# Fitting a nanobody to an ester cyclase

The target, an ester cyclase from the Enterobacter cloacae complex: FIQQSPLAVNFIDKTPPEGRKQGPEGAILASRAFRTAVPDLRCDVEQMIISGNRVVSHLHFHGTFTGTFGELKGKGQKIDFIATDIYEINDGKIVANWHIEDNLTLMKQLGAL

The starting nanobody: QVQLQESGGGLVQPGGSLRLSCAASGFTGDFLWDSWVRQAPGEGREWVSVIVTSPGKTYYVDSVKGRFTIARDNVKNTLYLLMDSLKSDDTAVYYCAKFRLLGLSDGVLYWGQGTQVTVSS

The site has two parts. An aromatic pocket, lined by target Phe34, Phe61, Phe81 and Tyr87, receives the binder's CDR3 loop. Beside it, a strand running from target Cys43 to Ile50 meets CDR1, CDR2 and the framework.

All structures and outcomes here are computed predictions, untested by experiment. Numbering is sequential along each chain and follows no antibody scheme. Mutations are always in the binder, and each mutant is built from and compared with the incumbent, the best design so far.

## CDR3 and the neighbouring loops

The first mutant carries L101P and L102M. Predicted outcome: loss of affinity. Binder Leu101 rests against target Cys43 and Phe61, and both leucines make backbone hydrogen bonds to target Arg35. The mutant cannot be placed reliably. Proline may distort the loop, but neither mutation is isolated.

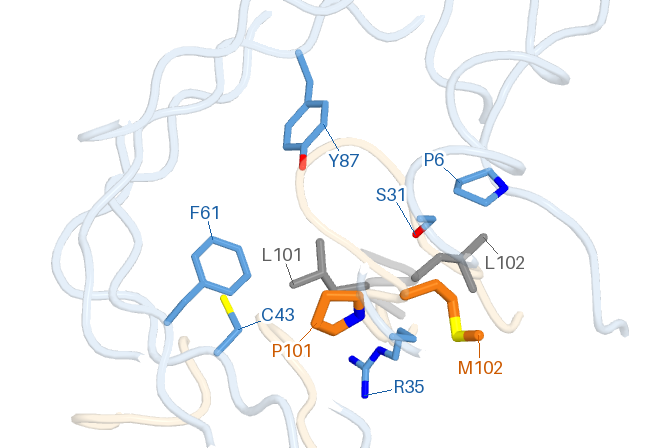
L101P and L102M near target Arg35, Cys43 and Phe61, with old side chains gray, new ones orange and target residues blue. Throughout, dashed lines are the polar contacts of just the one model drawn; the discussion ignores those that don't recur across predictions.

With W33R and L109N, the binder likely ranks below the incumbent. Binder Trp33 lies against target Met48, while Leu109 grazes target Ile94. No dependable arrangement emerges for the mutant; polar replacements plausibly suit these greasy neighbours poorly.

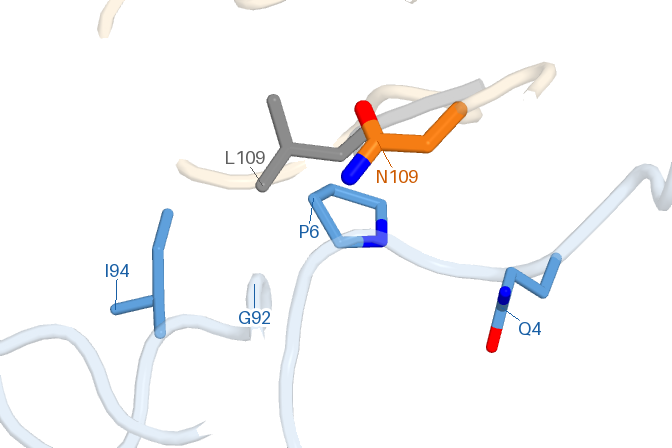
L109N beside target Gln4, Pro6, Gly92 and Ile94.

With L102I and S105G in place, the binder is predicted to match the incumbent, which stays. Binder Ile102 touches target Ala27, and its backbone bond moves from target Arg35 to Ser31. Binder Gly105 loses serine's contact with target His99, while Asp106 gains a salt bridge to target Arg20. These exchanges may cancel.

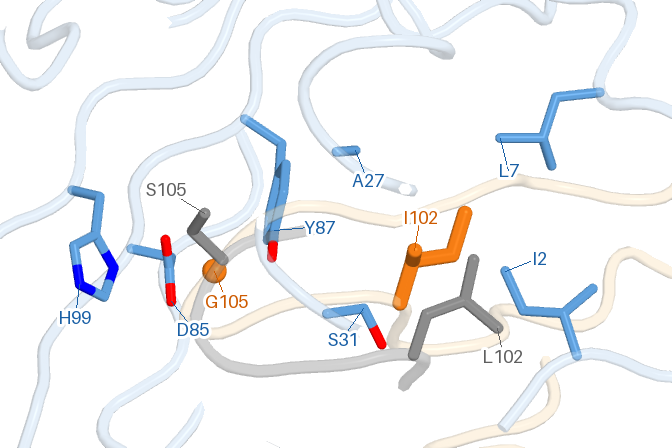
S105G and L102I among target Ala27, Ser31, Tyr87 and His99.

With L101V, the modelled hold on the target loosens. Valine is shorter than leucine and branches next to the backbone, so it may fail to reach target Cys43 and Phe61. The mutant's structure is too uncertain to confirm this.

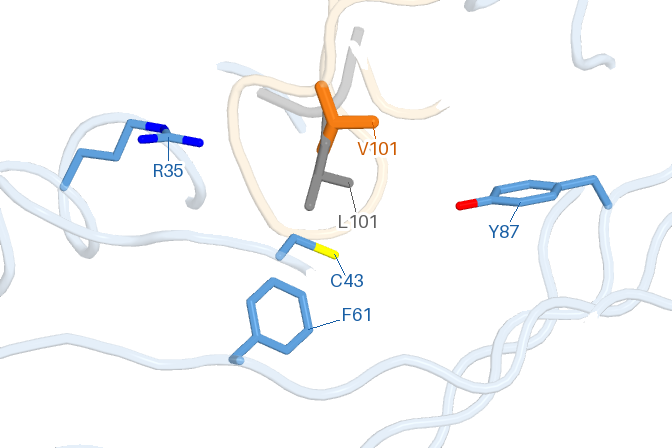
L101V near target Arg35, Cys43, Phe61 and Tyr87.

Together, D30G, L102I, S105T and G107A are a predicted loss for binding. Binder Asp30 and Gly107 only skim the target, whereas Ser105 meets target Tyr87 and His99. The new contacts are unresolved. L102I was tolerated in another combination, which tentatively points to the other mutations.

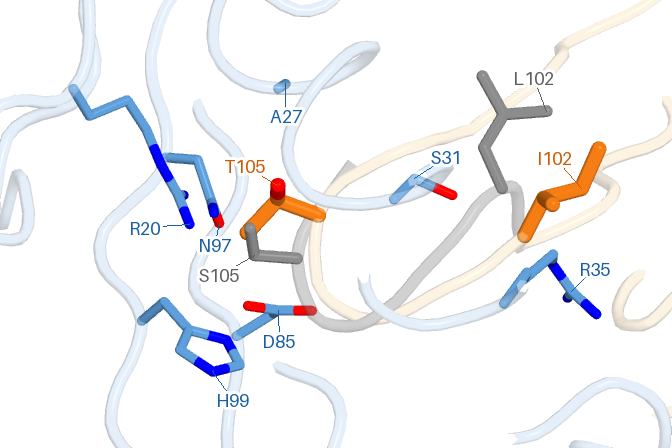
S105T and L102I with target Arg20, Ser31, Arg35 and His99.

Next come V52I, F99V, L102W and D106Q. Predicted outcome: loss of affinity. Binder Phe99 covers target Tyr87 and Ile94, a surface valine would probably cover less well. Without a trustworthy complex, that cost cannot be separated from the other changes.

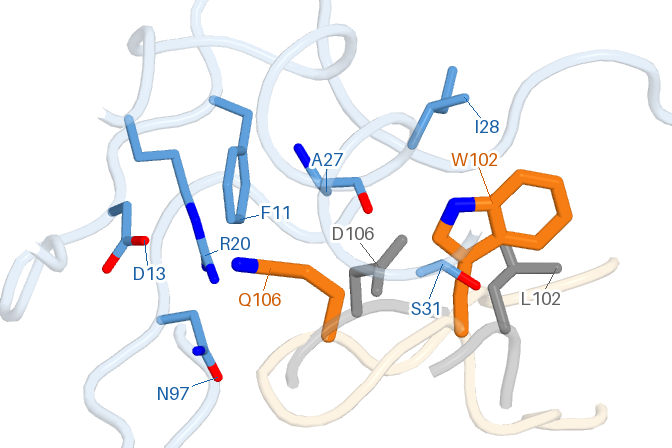
D106Q and L102W near target Phe11, Arg20, Ala27 and Ser31.

With D30E, Y59D, L102V and L109F, the binder likely falls below the incumbent. Binder Tyr59 both leans on target Met48 and hydrogen-bonds to its backbone. A short, charged aspartate seems ill suited to either job, although the mutant's placement is unclear and the blame may be shared.

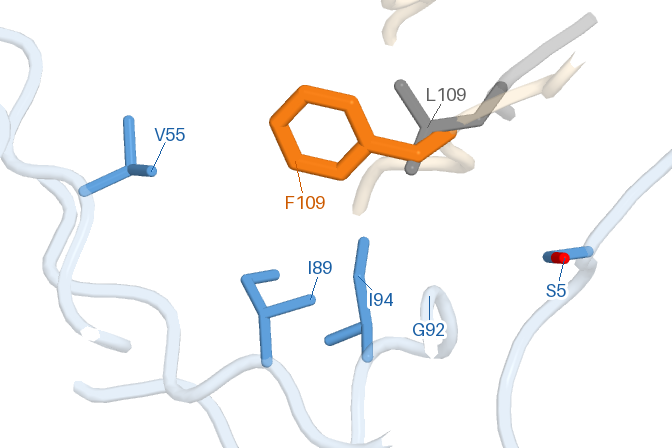
L109F beside target Val55, Ile89, Gly92 and Ile94.

## The pocket and its helical rim

With D106S in place, the binder is predicted to outperform the incumbent, and it takes over that role. Both side chains touch target Ala27, and binder Leu102 actually loses its bond to target Arg35, so the contacts do not explain the gain. Perhaps a neutral residue costs less than aspartate to withdraw from water.

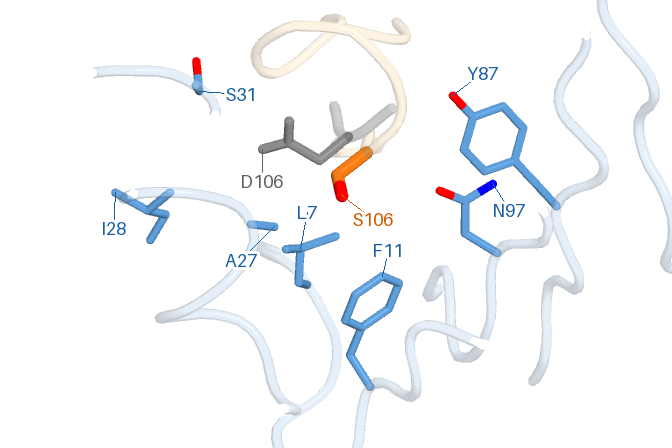
D106S among target Phe11, Ala27, Ile28 and Asn97.

With V108W and L109F, the computed hold is essentially unchanged. Binder Trp108 extends beyond target Pro6 to Leu7, Pro24 and Ile28. Binder Phe109 meets target Ile89 and Ile94, as leucine does in the incumbent. More contact need not mean a better design, and neither mutation is kept.

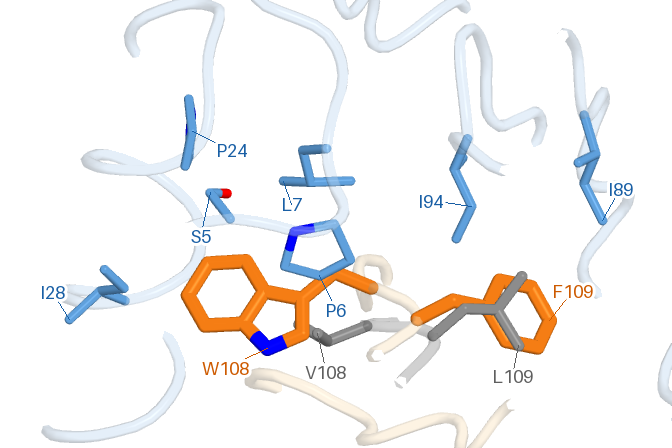
V108W and L109F with target Pro6, Pro24, Ile28, Ile89 and Ile94.

L101K is predicted to be binding-neutral. The lysine keeps target Phe61, exchanges Cys43 for Leu59, and adds a salt bridge to target Asp85 and a hydrogen bond to Tyr87. These bonds may only just repay the cost of burying a charge. The incumbent retains leucine.

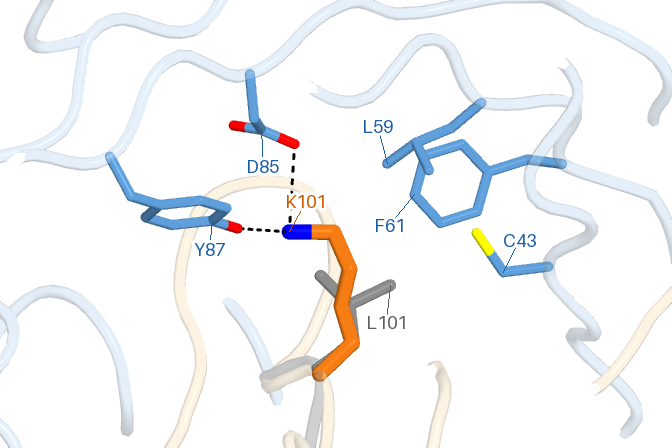
L101K among target Cys43, Leu59, Phe61, Asp85 and Tyr87.

Now take S54M, S105W, S106L and Y110Q. Predicted outcome: loss of affinity. Binder Ser54 hydrogen-bonds to target Asp44 and Val45, and Ser105 sits against target His99. Methionine lacks serine's hydroxyl and tryptophan might crowd the pocket, but no reliable structure distinguishes these explanations.

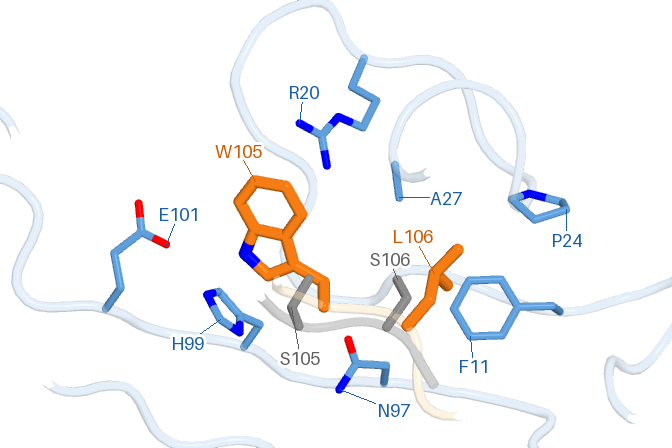
S105W and S106L near target Arg20, Ala27, Asn97 and His99.

## Where the strand meets the pocket

With V52I, the binder likely ranks alongside the incumbent. Isoleucine keeps target Val45 and reaches Met48, but binder Ser54 loses its backbone bond to target Val45. The trade appears even, and valine stays.

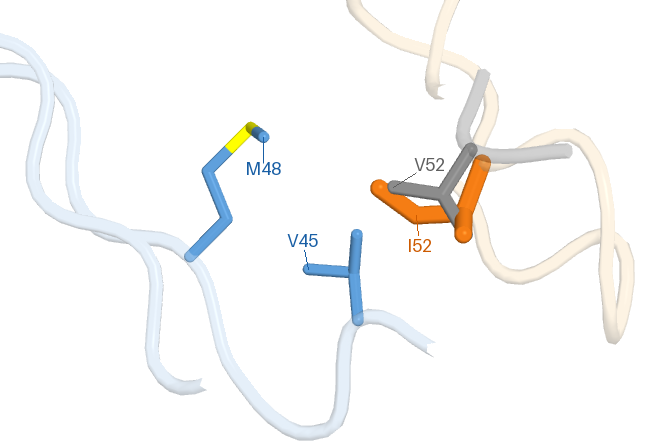
V52I beside target Val45 and Met48.

With P55N and F99Y in place, the binder outperforms the incumbent in prediction, and both mutations carry forward. Binder Asn55 hydrogen-bonds to the backbone of target Val45, which proline only brushed, and Tyr99 bonds to target Tyr87. Binder Ser54 gives up its hydrogen bonds, while framework Trp47 gains a backbone bond to target Gly52. Either mutation, or the wider adjustment, could be responsible.

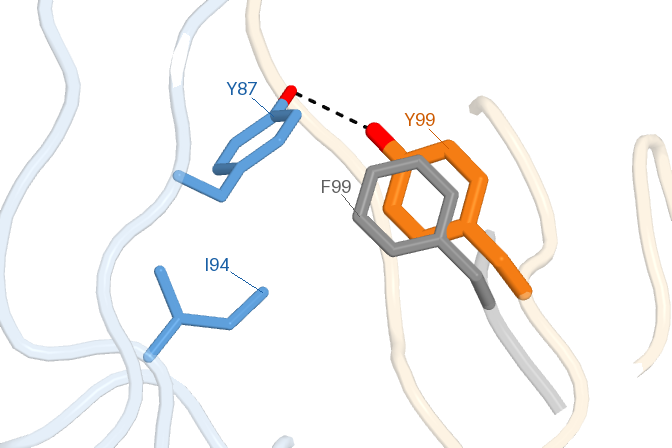
F99Y beside target Tyr87 and Ile94.

With Y99F, L101K, L104I and S106F, the modelled hold tightens, giving a new incumbent. Binder Phe99 loses the hydrogen bond to target Tyr87, but Lys101 supplies one and pairs with target Asp85. Binder Ile104 keeps leucine's aromatic partners and adds a backbone bond to target His99.

Where serine met only target Ala27, binder Phe106 also spreads over target Phe11, Asp13, Arg20 and Asn97. Binder Ser105 trades a bond to target Arg20 for a backbone bond to Asn97. Since L101K alone was neutral, the gain probably involves the other mutations or the changed background.

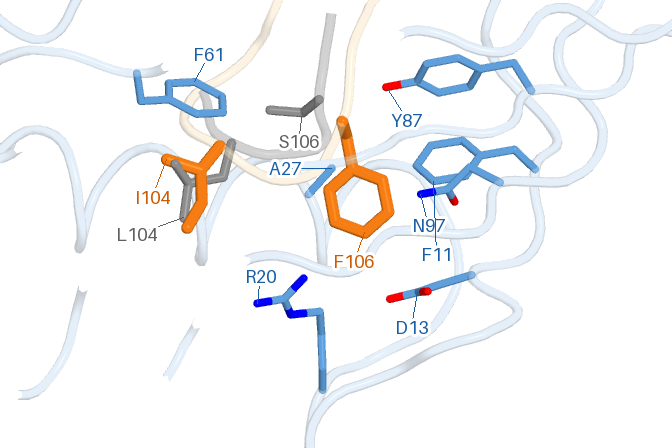
L104I and S106F among target Phe11, Arg20, Ala27, Phe61 and Asn97.

The combination of L32M, W33P, G103N and Y110S is a large predicted loss for binding. Binder Trp33 covers target Met48 and Val55, and Gly103 makes a backbone bond to target Ser31. The mutant has no well-defined placement. Losing the indole ring, or restricting the backbone in either loop, could contribute.

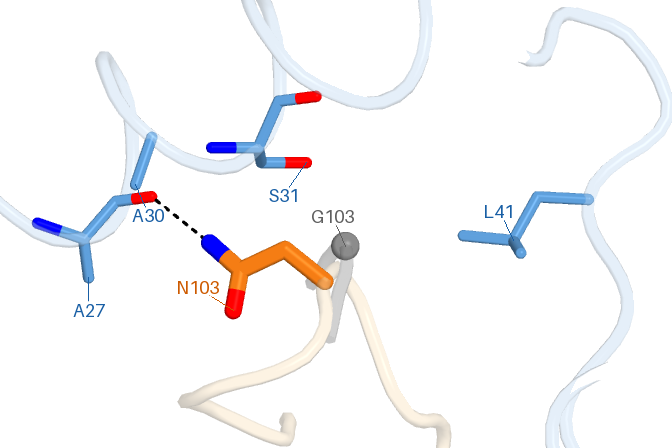
G103N near target Ala27, Ala30, Ser31 and Leu41.

Consider L32Y, V52Y, F99W and G107R. Predicted outcome: a large loss of affinity. Binder Leu32 and Val52 fit against target Val45, while binder Phe99 and the Gly107 backbone engage target Tyr87. Every replacement is bigger, which suggests crowding, though the new contacts cannot be determined.

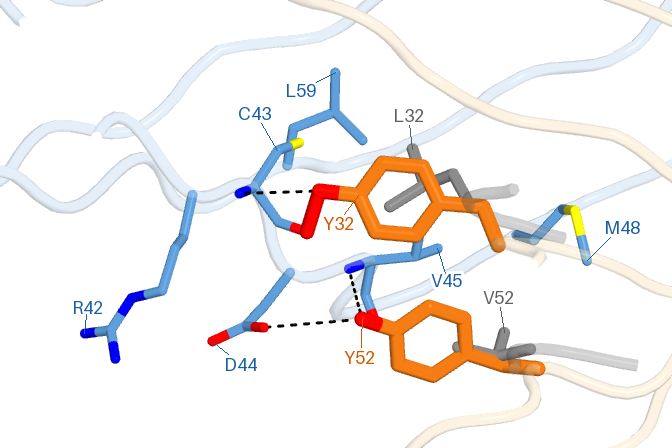
V52Y and L32Y along target Cys43, Asp44, Val45 and Met48.

With N55D and L102H, the binder likely ranks level with the incumbent, which is retained. Binder Asp55 loses the bond to the backbone of target Val45, consistent with its lack of a side-chain donor. Binder His102, like leucine, scarcely reaches target Ser31. A new contact between binder Phe106 and target Ile28 may compensate.

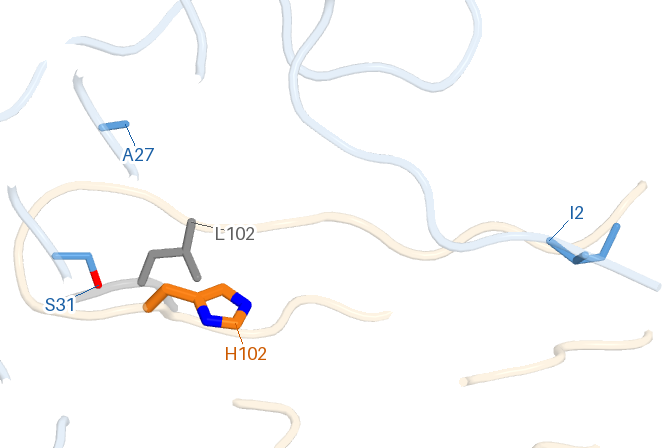
L102H near target Ile2, Ala27 and Ser31.

With L32V in place, the binder is expected to underperform the incumbent. Leucine spans target Cys43 and Val45, but valine reaches only Cys43. The shorter reach probably explains the loss, even though binder Lys101 gains contact with target Cys43.

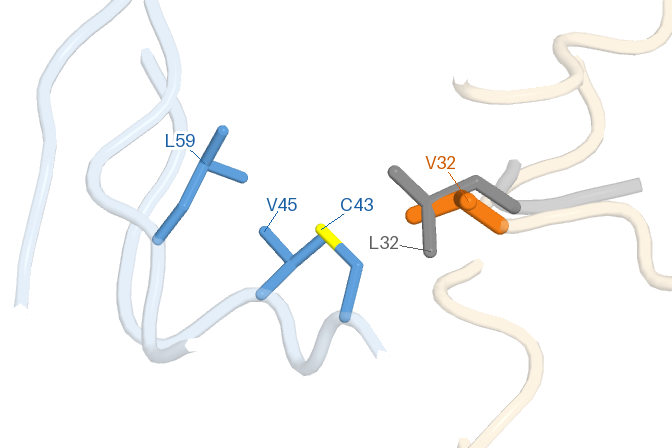
L32V beside target Cys43, Val45 and Leu59.

## The whole interface

The best design overall: QVQLQESGGGLVQPGGSLRLSCAASGFTGDFLWDSWVRQAPGEGREWVSVIVTSNGKTYYVDSVKGRFTIARDNVKNTLYLLMDSLKSDDTAVYYCAKFRKLGISFGVLYWGQGTQVTVSS

It differs from the start by P55N, L101K, L104I and D106F, position 99 having returned to phenylalanine. It is predicted to bind far better than the start, with moderate confidence in the modelled interface.

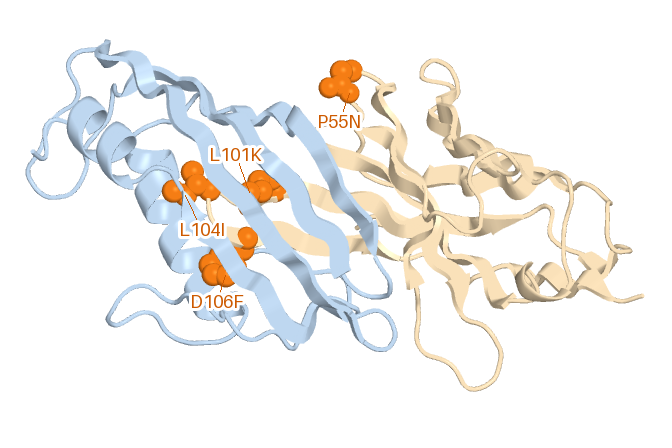
The final complex, with the target pale blue, the binder pale orange and side chains that differ from the start as orange spheres.

In the pocket, the predictions favor an aromatic ring at binder position 99 against target Tyr87, and a branched hydrophobe at 104 among the target's phenylalanines. Binder position 101 needs reach: leucine or lysine serves, with lysine also pairing with target Asp85, whereas valine does worse. At binder position 106, serine beats aspartate, and the best combination has a broadly contacting phenylalanine.

Along the strand, they favor binder Leu32, Trp33 and Tyr59 against target Cys43, Val45 and Met48, with valine or isoleucine at binder position 52. Framework Trp47 and Trp111 extend the interface. The hydrogen bond from binder Asn55 appears dispensable, and position 102 tolerates some variety.

The clearest thing to avoid is shortening binder residue 32 or 101. Less certainly, because these mutations come in groups, the predictions disfavor proline at 33 or 101, charges in place of the aromatics at 33 and 59, and added bulk at binder Gly103, Ser105 and Gly107.